The starting design was a helical minibinder of 72 residues, modelled against an archaeal peptidase A2 domain-containing protein. It lay with its second and third helices across the target's strands and neighbouring loops.

Target sequence: MVRISTDISLWIDRETRDLELEKKIPDLKPMIRLKSAILFTGKDVPDIAIIDTGAHISLIPFQTWEGLGADVIADHHTGGVVPGETMPVKVGYVKAMLLDEFGNESQEIRFLAYLALTNSVNLLLGVKDMLERFTLHIDFANDDAYLQEIR

Starting binder sequence: MIEEAIEKILESIQEDIKEILEKRGSTKPSPPMQVRLFLKRYDKYVEELDGFSAEEYNELNERIKKIFKKAQ

Predicted complex (target, then binder):
Amino acid sequence: MVRISTDISLWIDRETRDLELEKKIPDLKPMIRLKSAILFTGKDVPDIAIIDTGAHISLIPFQTWEGLGADVIADHHTGGVVPGETMPVKVGYVKAMLLDEFGNESQEIRFLAYLALTNSVNLLLGVKDMLERFTLHIDFANDDAYLQEIR
Amino acid sequence: MIEEAIEKILESIQEDIKEILEKRGSTKPSPPMQVRLFLKRYDKYVEELDGFSAEEYNELNERIKKIFKKAQ
């Protein structure tokens, strides 16, 4: 039996604003971030993640993956948070599904991630094992975006 | 400050949950409703969230998740 593909609605979030500049330039749109809800296997409430097509490997804050039973396979140092500095992380696999406010759900996804040792990083979903499973559709003009599972 | 903004947002979520429980008789918002409640707060409180660091967003999100876990 062939599974029917499902669209997972994404949220185009405009949380980063320059409110002073907006007073001078009516209709200025803020910096756009693309977000999805994610339910890690073993949790009973979702997290909110940023979709980051510029990241190869996902990044998970300490509080998000702690106690999750992640399959930790290495220690590593990664850059890209502060220029000229590296950050210690663990590298491992976690499992989750993506979901939206309409009840659409992806299959469970096992994906490689940097498992941060601090909470001062965003939860980012990167390409490896995660975004590469989908076709990403973005319509900025109409504030409409979604992921479609590839079959 | 930042704690005042977080408290304001948390109070708003708790009010919405109370209203849902009274209106529908539910003990816990469904996962899709939890997603909607998360997203509604980022839109509603854009001014209060201005200048939040990743750590401050993570702290807010963790406190929101605790509210959802306690809703029964």
């Amino acid at each position: 039996m062939v599974r029917i593909s499902t669209d997972i609605s994404l949220w185009i979030d405009r949380e980063t604003r320059d409110l002073e500049l907006e007073k001078k330039i009516p209709d200025l749109k803020p910096m756009i971030r693309l977000k999805s809800a994610i339910l890690f296997t073993g949790k009973d409430v979702p997290d909110i993640a940023i979709i980051d097509t510029g990241a190869h490997i996902s990044l998970i804050p300490f509080q998000t993956w702690e106690g999750l039973g992640a399959d930790v396979i290495a220690d590593h140092h990664t850059g890209g948070v502060v220029p000229g500095e590296t950050m210690p992380v663990k590298v491992g696999y976690v499992k989750a599904m993506l979901l939206d406010e309409f009840g659409n759900e992806s299959q469970e996804i096992r994906f490689l991630a940097y498992l941060a040792l601090t909470n001062s990083v965003n939860l980012l979903l990167g390409v490896k094992d995660m975004l590469e499973r989908f076709t990403l559709h973005i319509d900025f003009a109409n504030d409409d975006a979604y992921l479609q599972e590839i079959r | 400050m930042i704690e005042e903004a977080i408290e304001k947002i948390l109070e708003s979520i708790q009010e919405d949950i109370k209203e849902i429980l009274e209106k529908r008789g539910s003990t816990k918002p469904s996962p899709p409703m939890q997603v909607r409640l998360f997203l509604k707060r980022y839109d509603k409180y854009v001014e209060e969230l201005d200048g939040f660091s990743a750590e401050e967003y993570n702290e807010l999100n963790e406190r929101i998740k605790k509210i959802f876990k306690k809703a029964q």

All structures and binding outcomes described here were computed, and none was measured. Target residues are labelled as such throughout; all others belong to the binder.

On helix 2, Val35 sat against target Ala37, Leu99, Asp100 and Glu101, Phe38 against target Ile48, and Leu39 against target Trp11. On helix 3, Tyr57 hydrogen-bonded to target Glu15, Asn58 to the backbone of target Asn119 and Val121, and Lys65 formed a salt bridge with target Asp47. Each round applied a set of swaps to the baseline, the best design up to that point.

In round 1, the D43F, E47K, E62Q variant was predicted to bind far more weakly than the starting baseline. Asp43 had lain against target Trp11 and near target Asp13, Glu47 against target Leu19, and Glu62 near target Asp47. Removing acids from beside other acids might have eased repulsion, but the variant could not be placed reliably, leaving the cause unknown.

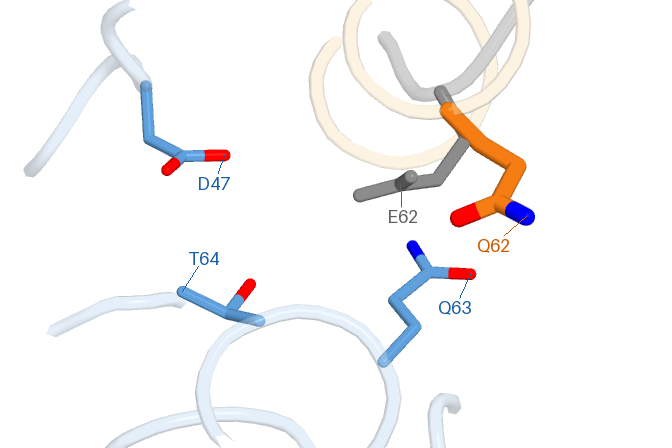
E62Q with target Asp47, Gln63 and Thr64; in all close-ups the old side chain is gray, the new one orange and the target's residues blue. Here and below, any dashes link polar atoms that lie close in one sampled model; the text counts only contacts that most of the models share.

Round 2 made two changes, D43E and E55A, and predicted binding improved. Glu43 only grazed target Trp11 and no longer crowded the like charge of target Asp13. On helix 3, Ala55 kept the contact with target Ser120 but gave up target Asn119. Tyr42 also settled onto target Ile48, and Val35 onto target Pro46. Less repulsion and closer nonpolar packing may have helped. Both swaps entered the baseline.

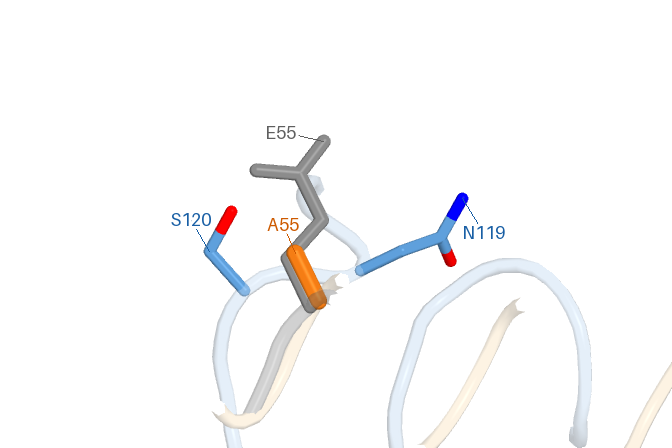
E55A with target Asn119 and Ser120.

Introduced in round 3, Y42F and E43R produced a large loss in predicted binding. Tyr42 had rested on target Trp11 and Ile48, with Glu43 at the edge of the same tryptophan. The pair removed a hydroxyl and reversed a charge, but no dependable pose emerged to show which mattered.

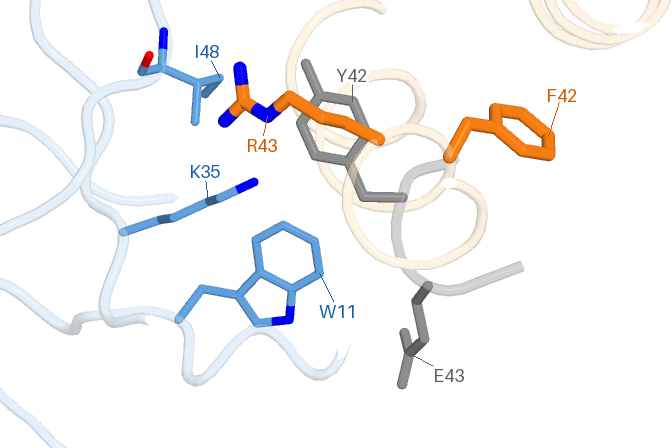
Y42F and E43R, laid onto the earlier design's pose, with target Trp11, Lys35 and Ile48.

Predicted binding after P32T, D50R and Y57Q, in round 4, was sharply reduced. Thr32 kept the proline's contacts with target Glu101 and Gly103. Arg50, in a loop, brought a positive charge close to target Arg17, and Gln57 lost the tyrosine's hydrogen bonds to target Glu15 and Lys35. Repulsion and lost bonding could both have contributed.

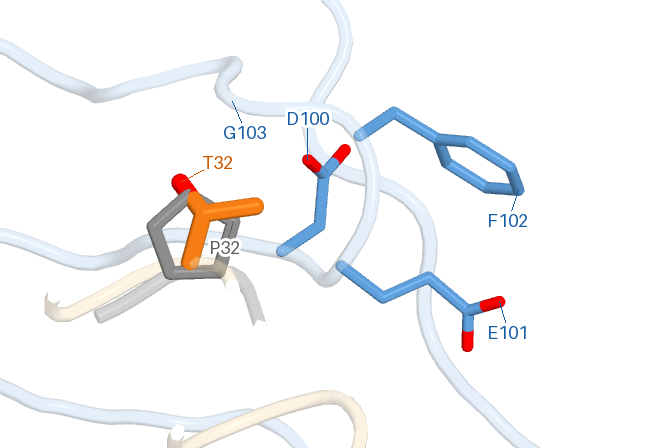
P32T with target Asp100, Glu101, Phe102 and Gly103.

The round 5 set, I17V, R24E and Y57L, underperformed the baseline in predicted binding. Positions 17 and 24, on helix 1, had no lasting target contact before or after. Leu57, shorter than tyrosine and lacking its hydroxyl, lost hold of target Glu15 and Lys35. This was the likeliest cause, although effects within the binder could not be excluded.

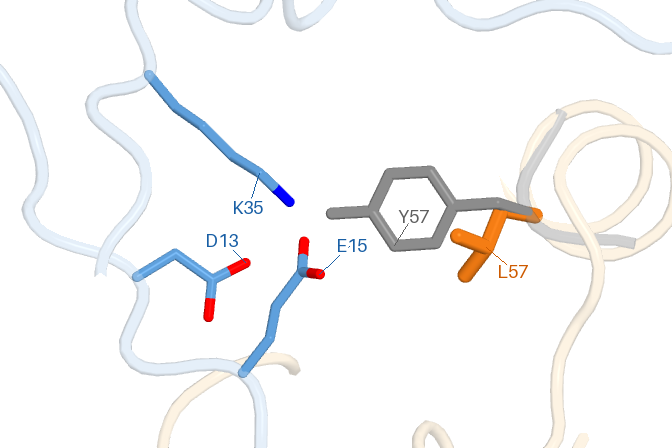
Y57L with target Asp13, Glu15 and Lys35.

In round 6, the Q34M, E43D variant roughly kept the baseline's predicted strength. Met34 extended the glutamine's contact with target Pro46 to target Val45, and Asp43 hydrogen-bonded to target Trp11. However, Lys28 lost its salt bridge to target Asp44, Tyr42 left target Ile48, and Val46 left target Arg17. Gains and losses may have cancelled, and the baseline stood.

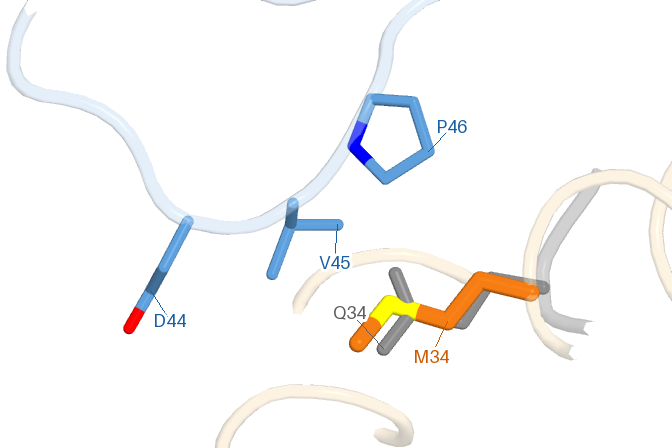
Q34M with target Asp44, Val45 and Pro46.

Round 7 brought P32E and Y42Q, and predicted binding declined. Glu32 lost target Gly103 and put an acid against target Glu101. Gln42 merely brushed the target where the tyrosine ring had covered target Trp11 and Ile48, suggesting that a flexible amide was a poor substitute on this nonpolar surface.

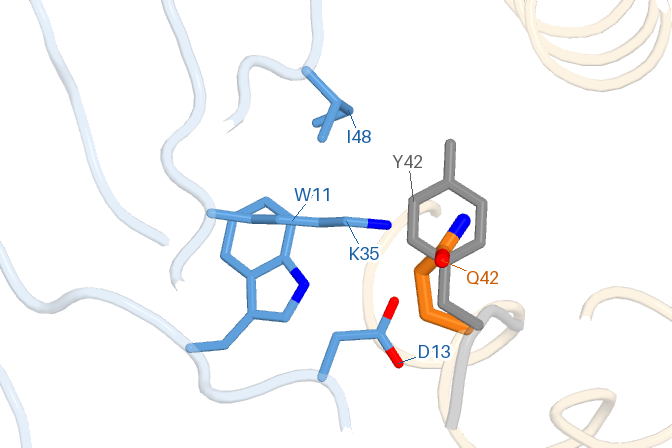
Y42Q with target Trp11, Asp13, Lys35 and Ile48.

Introduced in round 8, K28G, E47F and E62R caused a steep fall in predicted binding. Glycine removed the loop side chain that had paired with target Asp44, and Phe47 replaced the glutamate beside target Leu19. Arg62 might have complemented target Asp47, but the modelled placement was too uncertain to tell.

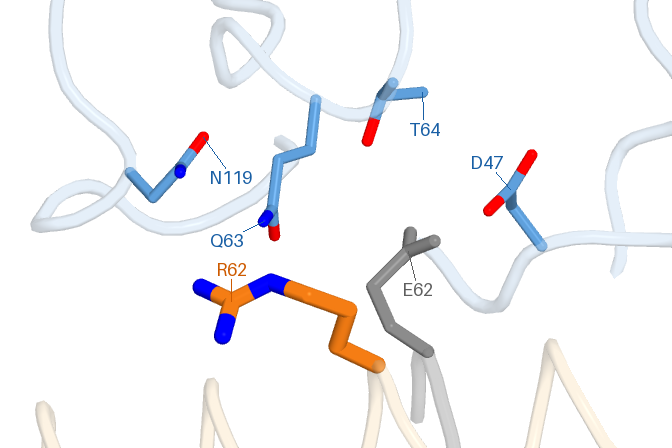
E62R, laid onto the earlier design's pose, with target Asp47, Gln63, Thr64 and Asn119.

Predicted binding after F38L and E47D, in round 9, was greatly reduced. Leu38 kept target Ile48 and added target Pro46, while Asp47 traded contact with target Leu19 for a salt bridge to target Arg17. These apparent gains did not explain the result, although Tyr42 slipped off target Ile48 and the lost phenyl ring may have mattered.

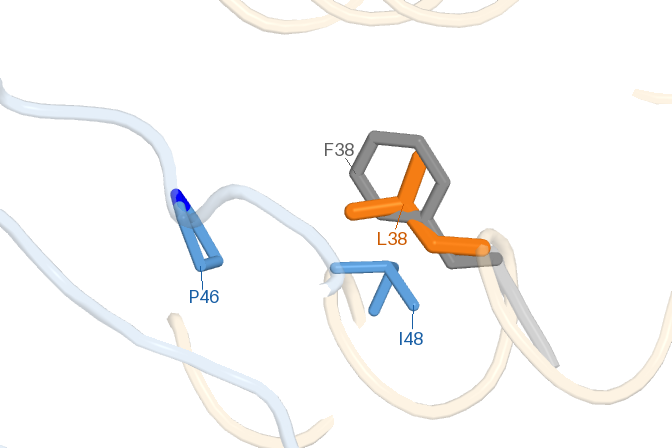
F38L with target Pro46 and Ile48.

The round 10 pair, V35A and R36M, fell far short of the baseline in predicted binding. Val35 had nestled among target Ala37, Pro46, Leu99, Asp100 and Glu101, whereas Arg36 had only skimmed target Glu101. Shrinking the valine plausibly left a gap, but this could not be checked without a trustworthy pose.

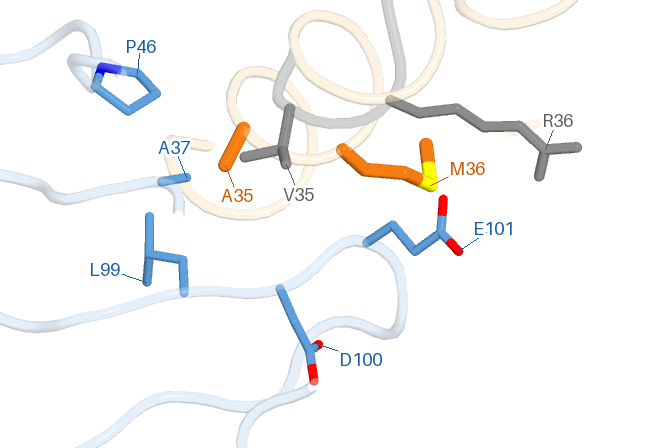
V35A and R36M with target Ala37, Pro46, Leu99, Asp100 and Glu101.

In round 11, the P31K, L39F, V46E variant gained predicted strength over the baseline. Pro31 had hardly reached the target, but Lys31 lay against target Leu39 and Asp44 and hydrogen-bonded to the latter's backbone. Phe39 spread beyond target Trp11 onto target Lys35, Ser36 and Ile48, as a broad ring could across a strand surface. These gains apparently outweighed Glu46 leaving target Arg17 and Tyr57 losing its bond to target Glu15. All three swaps were carried forward.

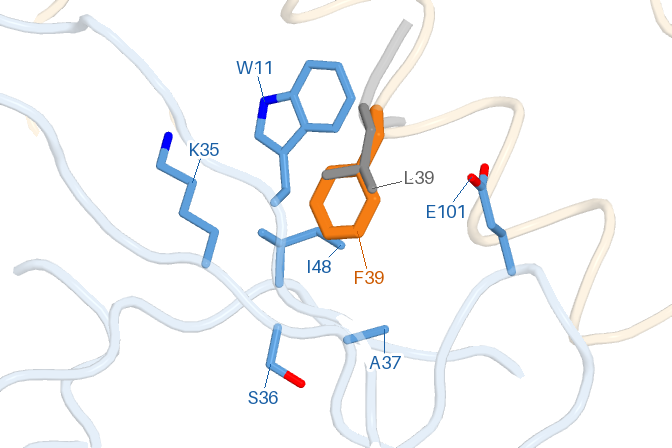
L39F with target Trp11, Lys35, Ser36, Ala37, Ile48 and Glu101.

Round 12 applied Q34M, E46L and D50G, and the predicted outcome was a decline. Met34 again reached target Val45, but Leu46 lost the glutamate's light touch on target Arg14, and Gly50 remained marginal. Lys31 moved from target Asp44 to target Leu99, and Tyr42 left target Ile48. Leucine may have suited the polar target loop poorly, or glycine may have loosened the binder's own loop.

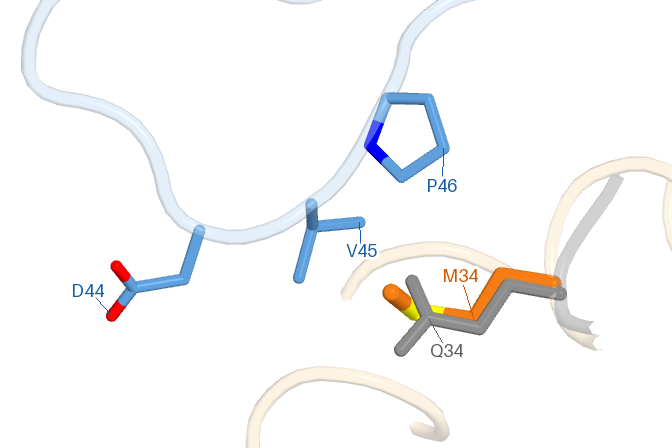
Q34M with target Asp44, Val45 and Pro46.

Introduced in round 13, F38I, E43W and A54S produced a loss in predicted binding. Ile38 still met target Ile48, Trp43 still met target Trp11, and Ser54 added a hydrogen bond to target Asn122. The contacts did not account for the loss, though isoleucine and serine generally favor helices less than the residues they replaced.

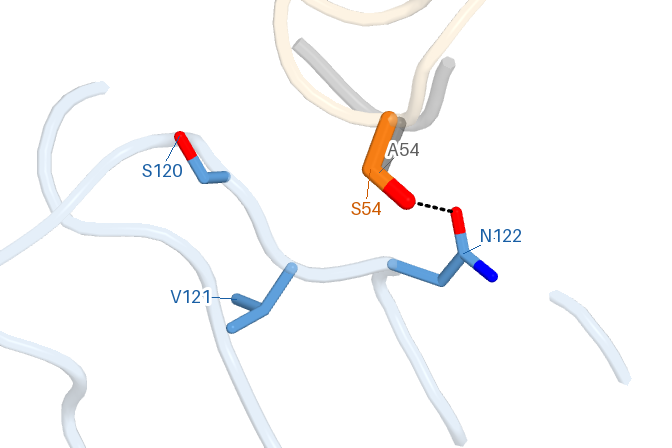
A54S with target Ser120, Val121 and Asn122.

Predicted binding after F38H and Y57M, in round 14, was much reduced. His38 stayed on target Ile48, but Tyr42 lost it, and Met57 gave up the tyrosine's faint contact with target Lys35. The more polar histidine ring was probably a poorer partner for isoleucine, although the swaps were not separated.

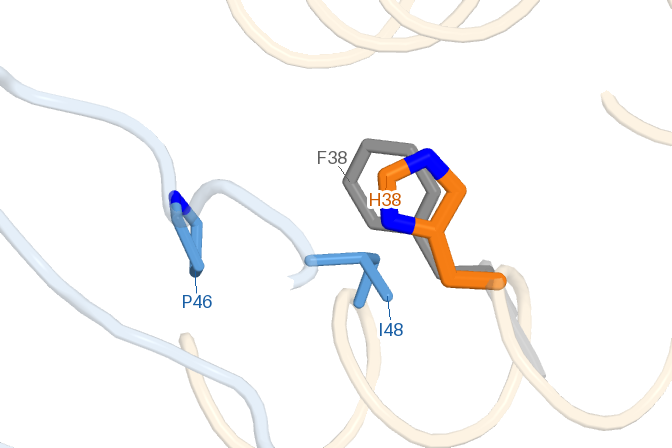
F38H with target Pro46 and Ile48.

The round 15 set, F39Y, A54L and E62V, badly underperformed the baseline in predicted binding. Tyr39 hydrogen-bonded to the backbone of target Ala37 but lost target Lys35 and Ser36. Leu54 added target Asn122 while neighbouring Ala55 lost target Ser120, hinting that the extra bulk displaced helix 3. Val62 removed a like-charge pairing with target Asp47 but scarcely reached target Gln63.

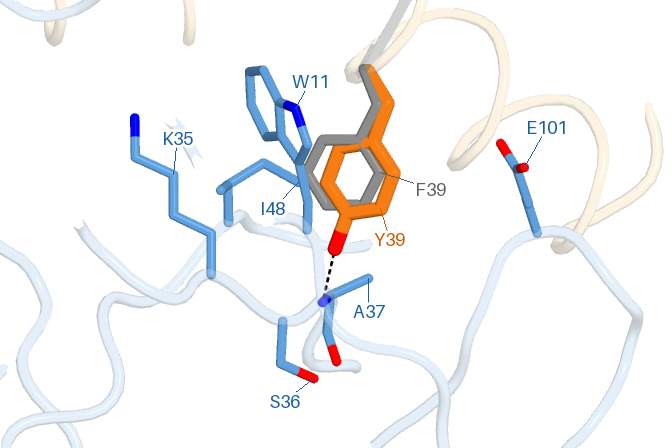
F39Y with target Trp11, Lys35, Ser36, Ala37, Ile48 and Glu101.

In round 16, the V35A, F39I variant lost predicted strength against the baseline. Ala35 only brushed the site that valine had filled, and Ile39 retained target Trp11 alone. Both smaller side chains appeared to leave the centre of the interface underpacked.

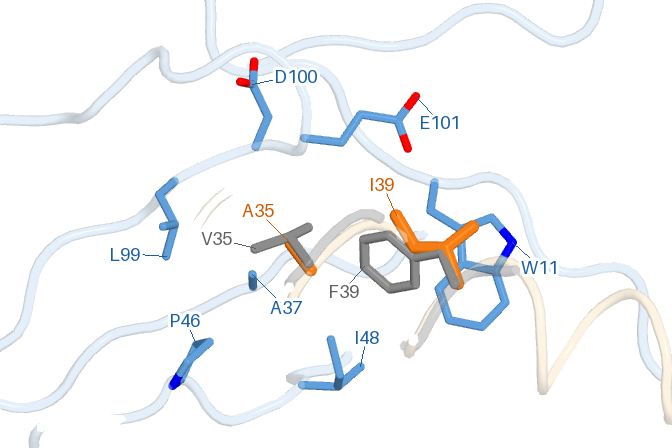
F39I and V35A with target Trp11, Ala37, Ile48, Leu99 and Glu101.

Round 17 made the changes F39Y, E43N and D50G, and predicted binding fell. Tyr39 kept only target Trp11, Asn43 lost that residue, and Gly50 stayed peripheral. As in round 15, tyrosine covered less than phenylalanine, perhaps because its hydroxyl was hard to accommodate.

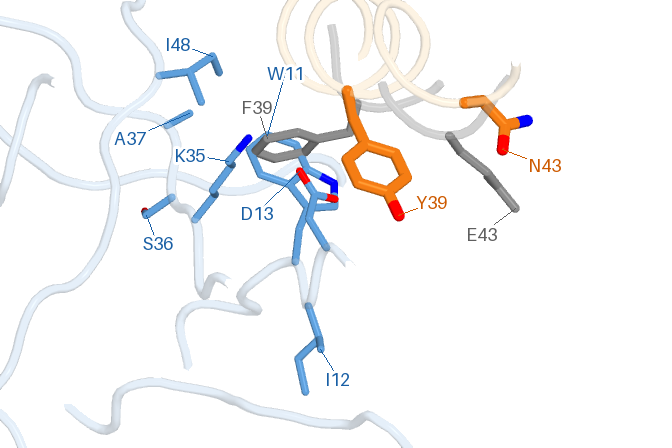
F39Y and E43N with target Trp11, Asp13, Lys35, Ser36 and Ile48.

Introduced in round 18, Q34M and E46Q produced a gain in predicted binding. Met34 covered target Val45 and Pro46, while Gln46 rested on target Arg14 and hydrogen-bonded to its backbone. Lys31 exchanged target Asp44 for target Leu99 and a salt bridge with target Glu105. Since Met34 had brought no net gain in earlier combinations, the amide at 46, which can donate a hydrogen bond, may have been important. Both swaps joined the baseline.

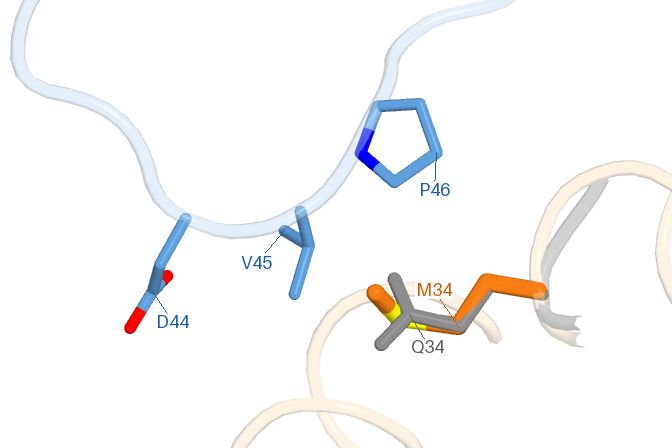
Q34M with target Asp44, Val45 and Pro46.

Predicted binding after Y42Q and D50G, in round 19, was reduced. Gln42 held neither target Lys35 nor Ile48, both of which tyrosine had touched, echoing round 7. Gly50 kept only a faint contact with target Glu15. The missing ring was a likely cause, although glycine at 50 had also accompanied earlier declines.

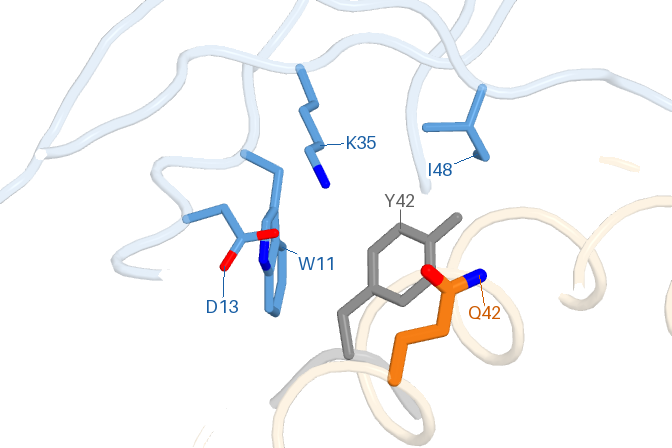
Y42Q with target Trp11, Asp13, Lys35 and Ile48.

The best design overall was that of round 18, carrying P31K, Q34M, L39F, D43E, V46Q and E55A. It was predicted to bind far better than the starting design, and its interface was modelled with confidence.

Final binder sequence: MIEEAIEKILESIQEDIKEILEKRGSTKPSKPMMVRLFFKRYEKYQEELDGFSAAEYNELNERIKKIFKKAQ

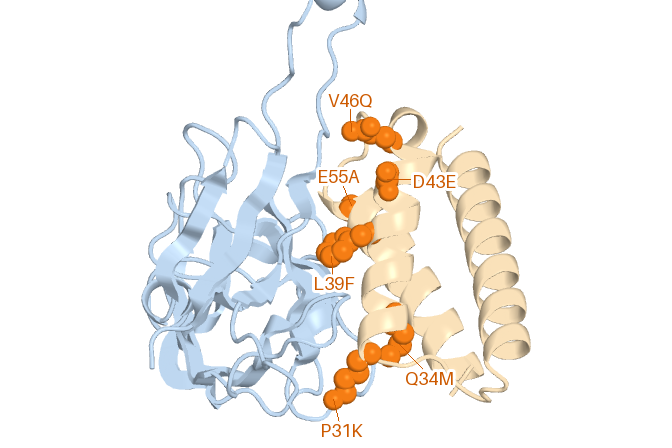
The whole final complex, with the target pale blue, the binder pale orange and side chains that differ from the start as orange spheres.

For this target, the predictions favored a well-filled nonpolar face on helix 2: valine at 35 against target Ala37 and Leu99, phenylalanine at 38 on target Pro46 and Ile48, phenylalanine at 39 spanning target Trp11 and Ile48, and tyrosine at 42 beside target Lys35 and Ile48. Around this core, they favored Lys31 reaching target Glu105, Met34 over target Val45, an acid at 43 beside target Trp11, and Gln46 bonding to the backbone of target Arg14. On helix 3, the preferred design had small residues at 54 and 55 against the loop around target Ser120, and tyrosine at 57 by target Glu15. Asn58 and Lys65 supplied backbone hydrogen bonds and a salt bridge but were never varied.

The predictions disfavored sets that shrank Val35, replaced the aromatic residues at 38, 39, 42 or 57, put glycine at 50, or placed a positive charge near target Arg17. Sets that altered Glu47 or Glu62 also fared poorly, and an added hydrogen bond or salt bridge did not by itself signal better predicted binding. Because every round combined swaps, these preferences for individual positions remained inferences.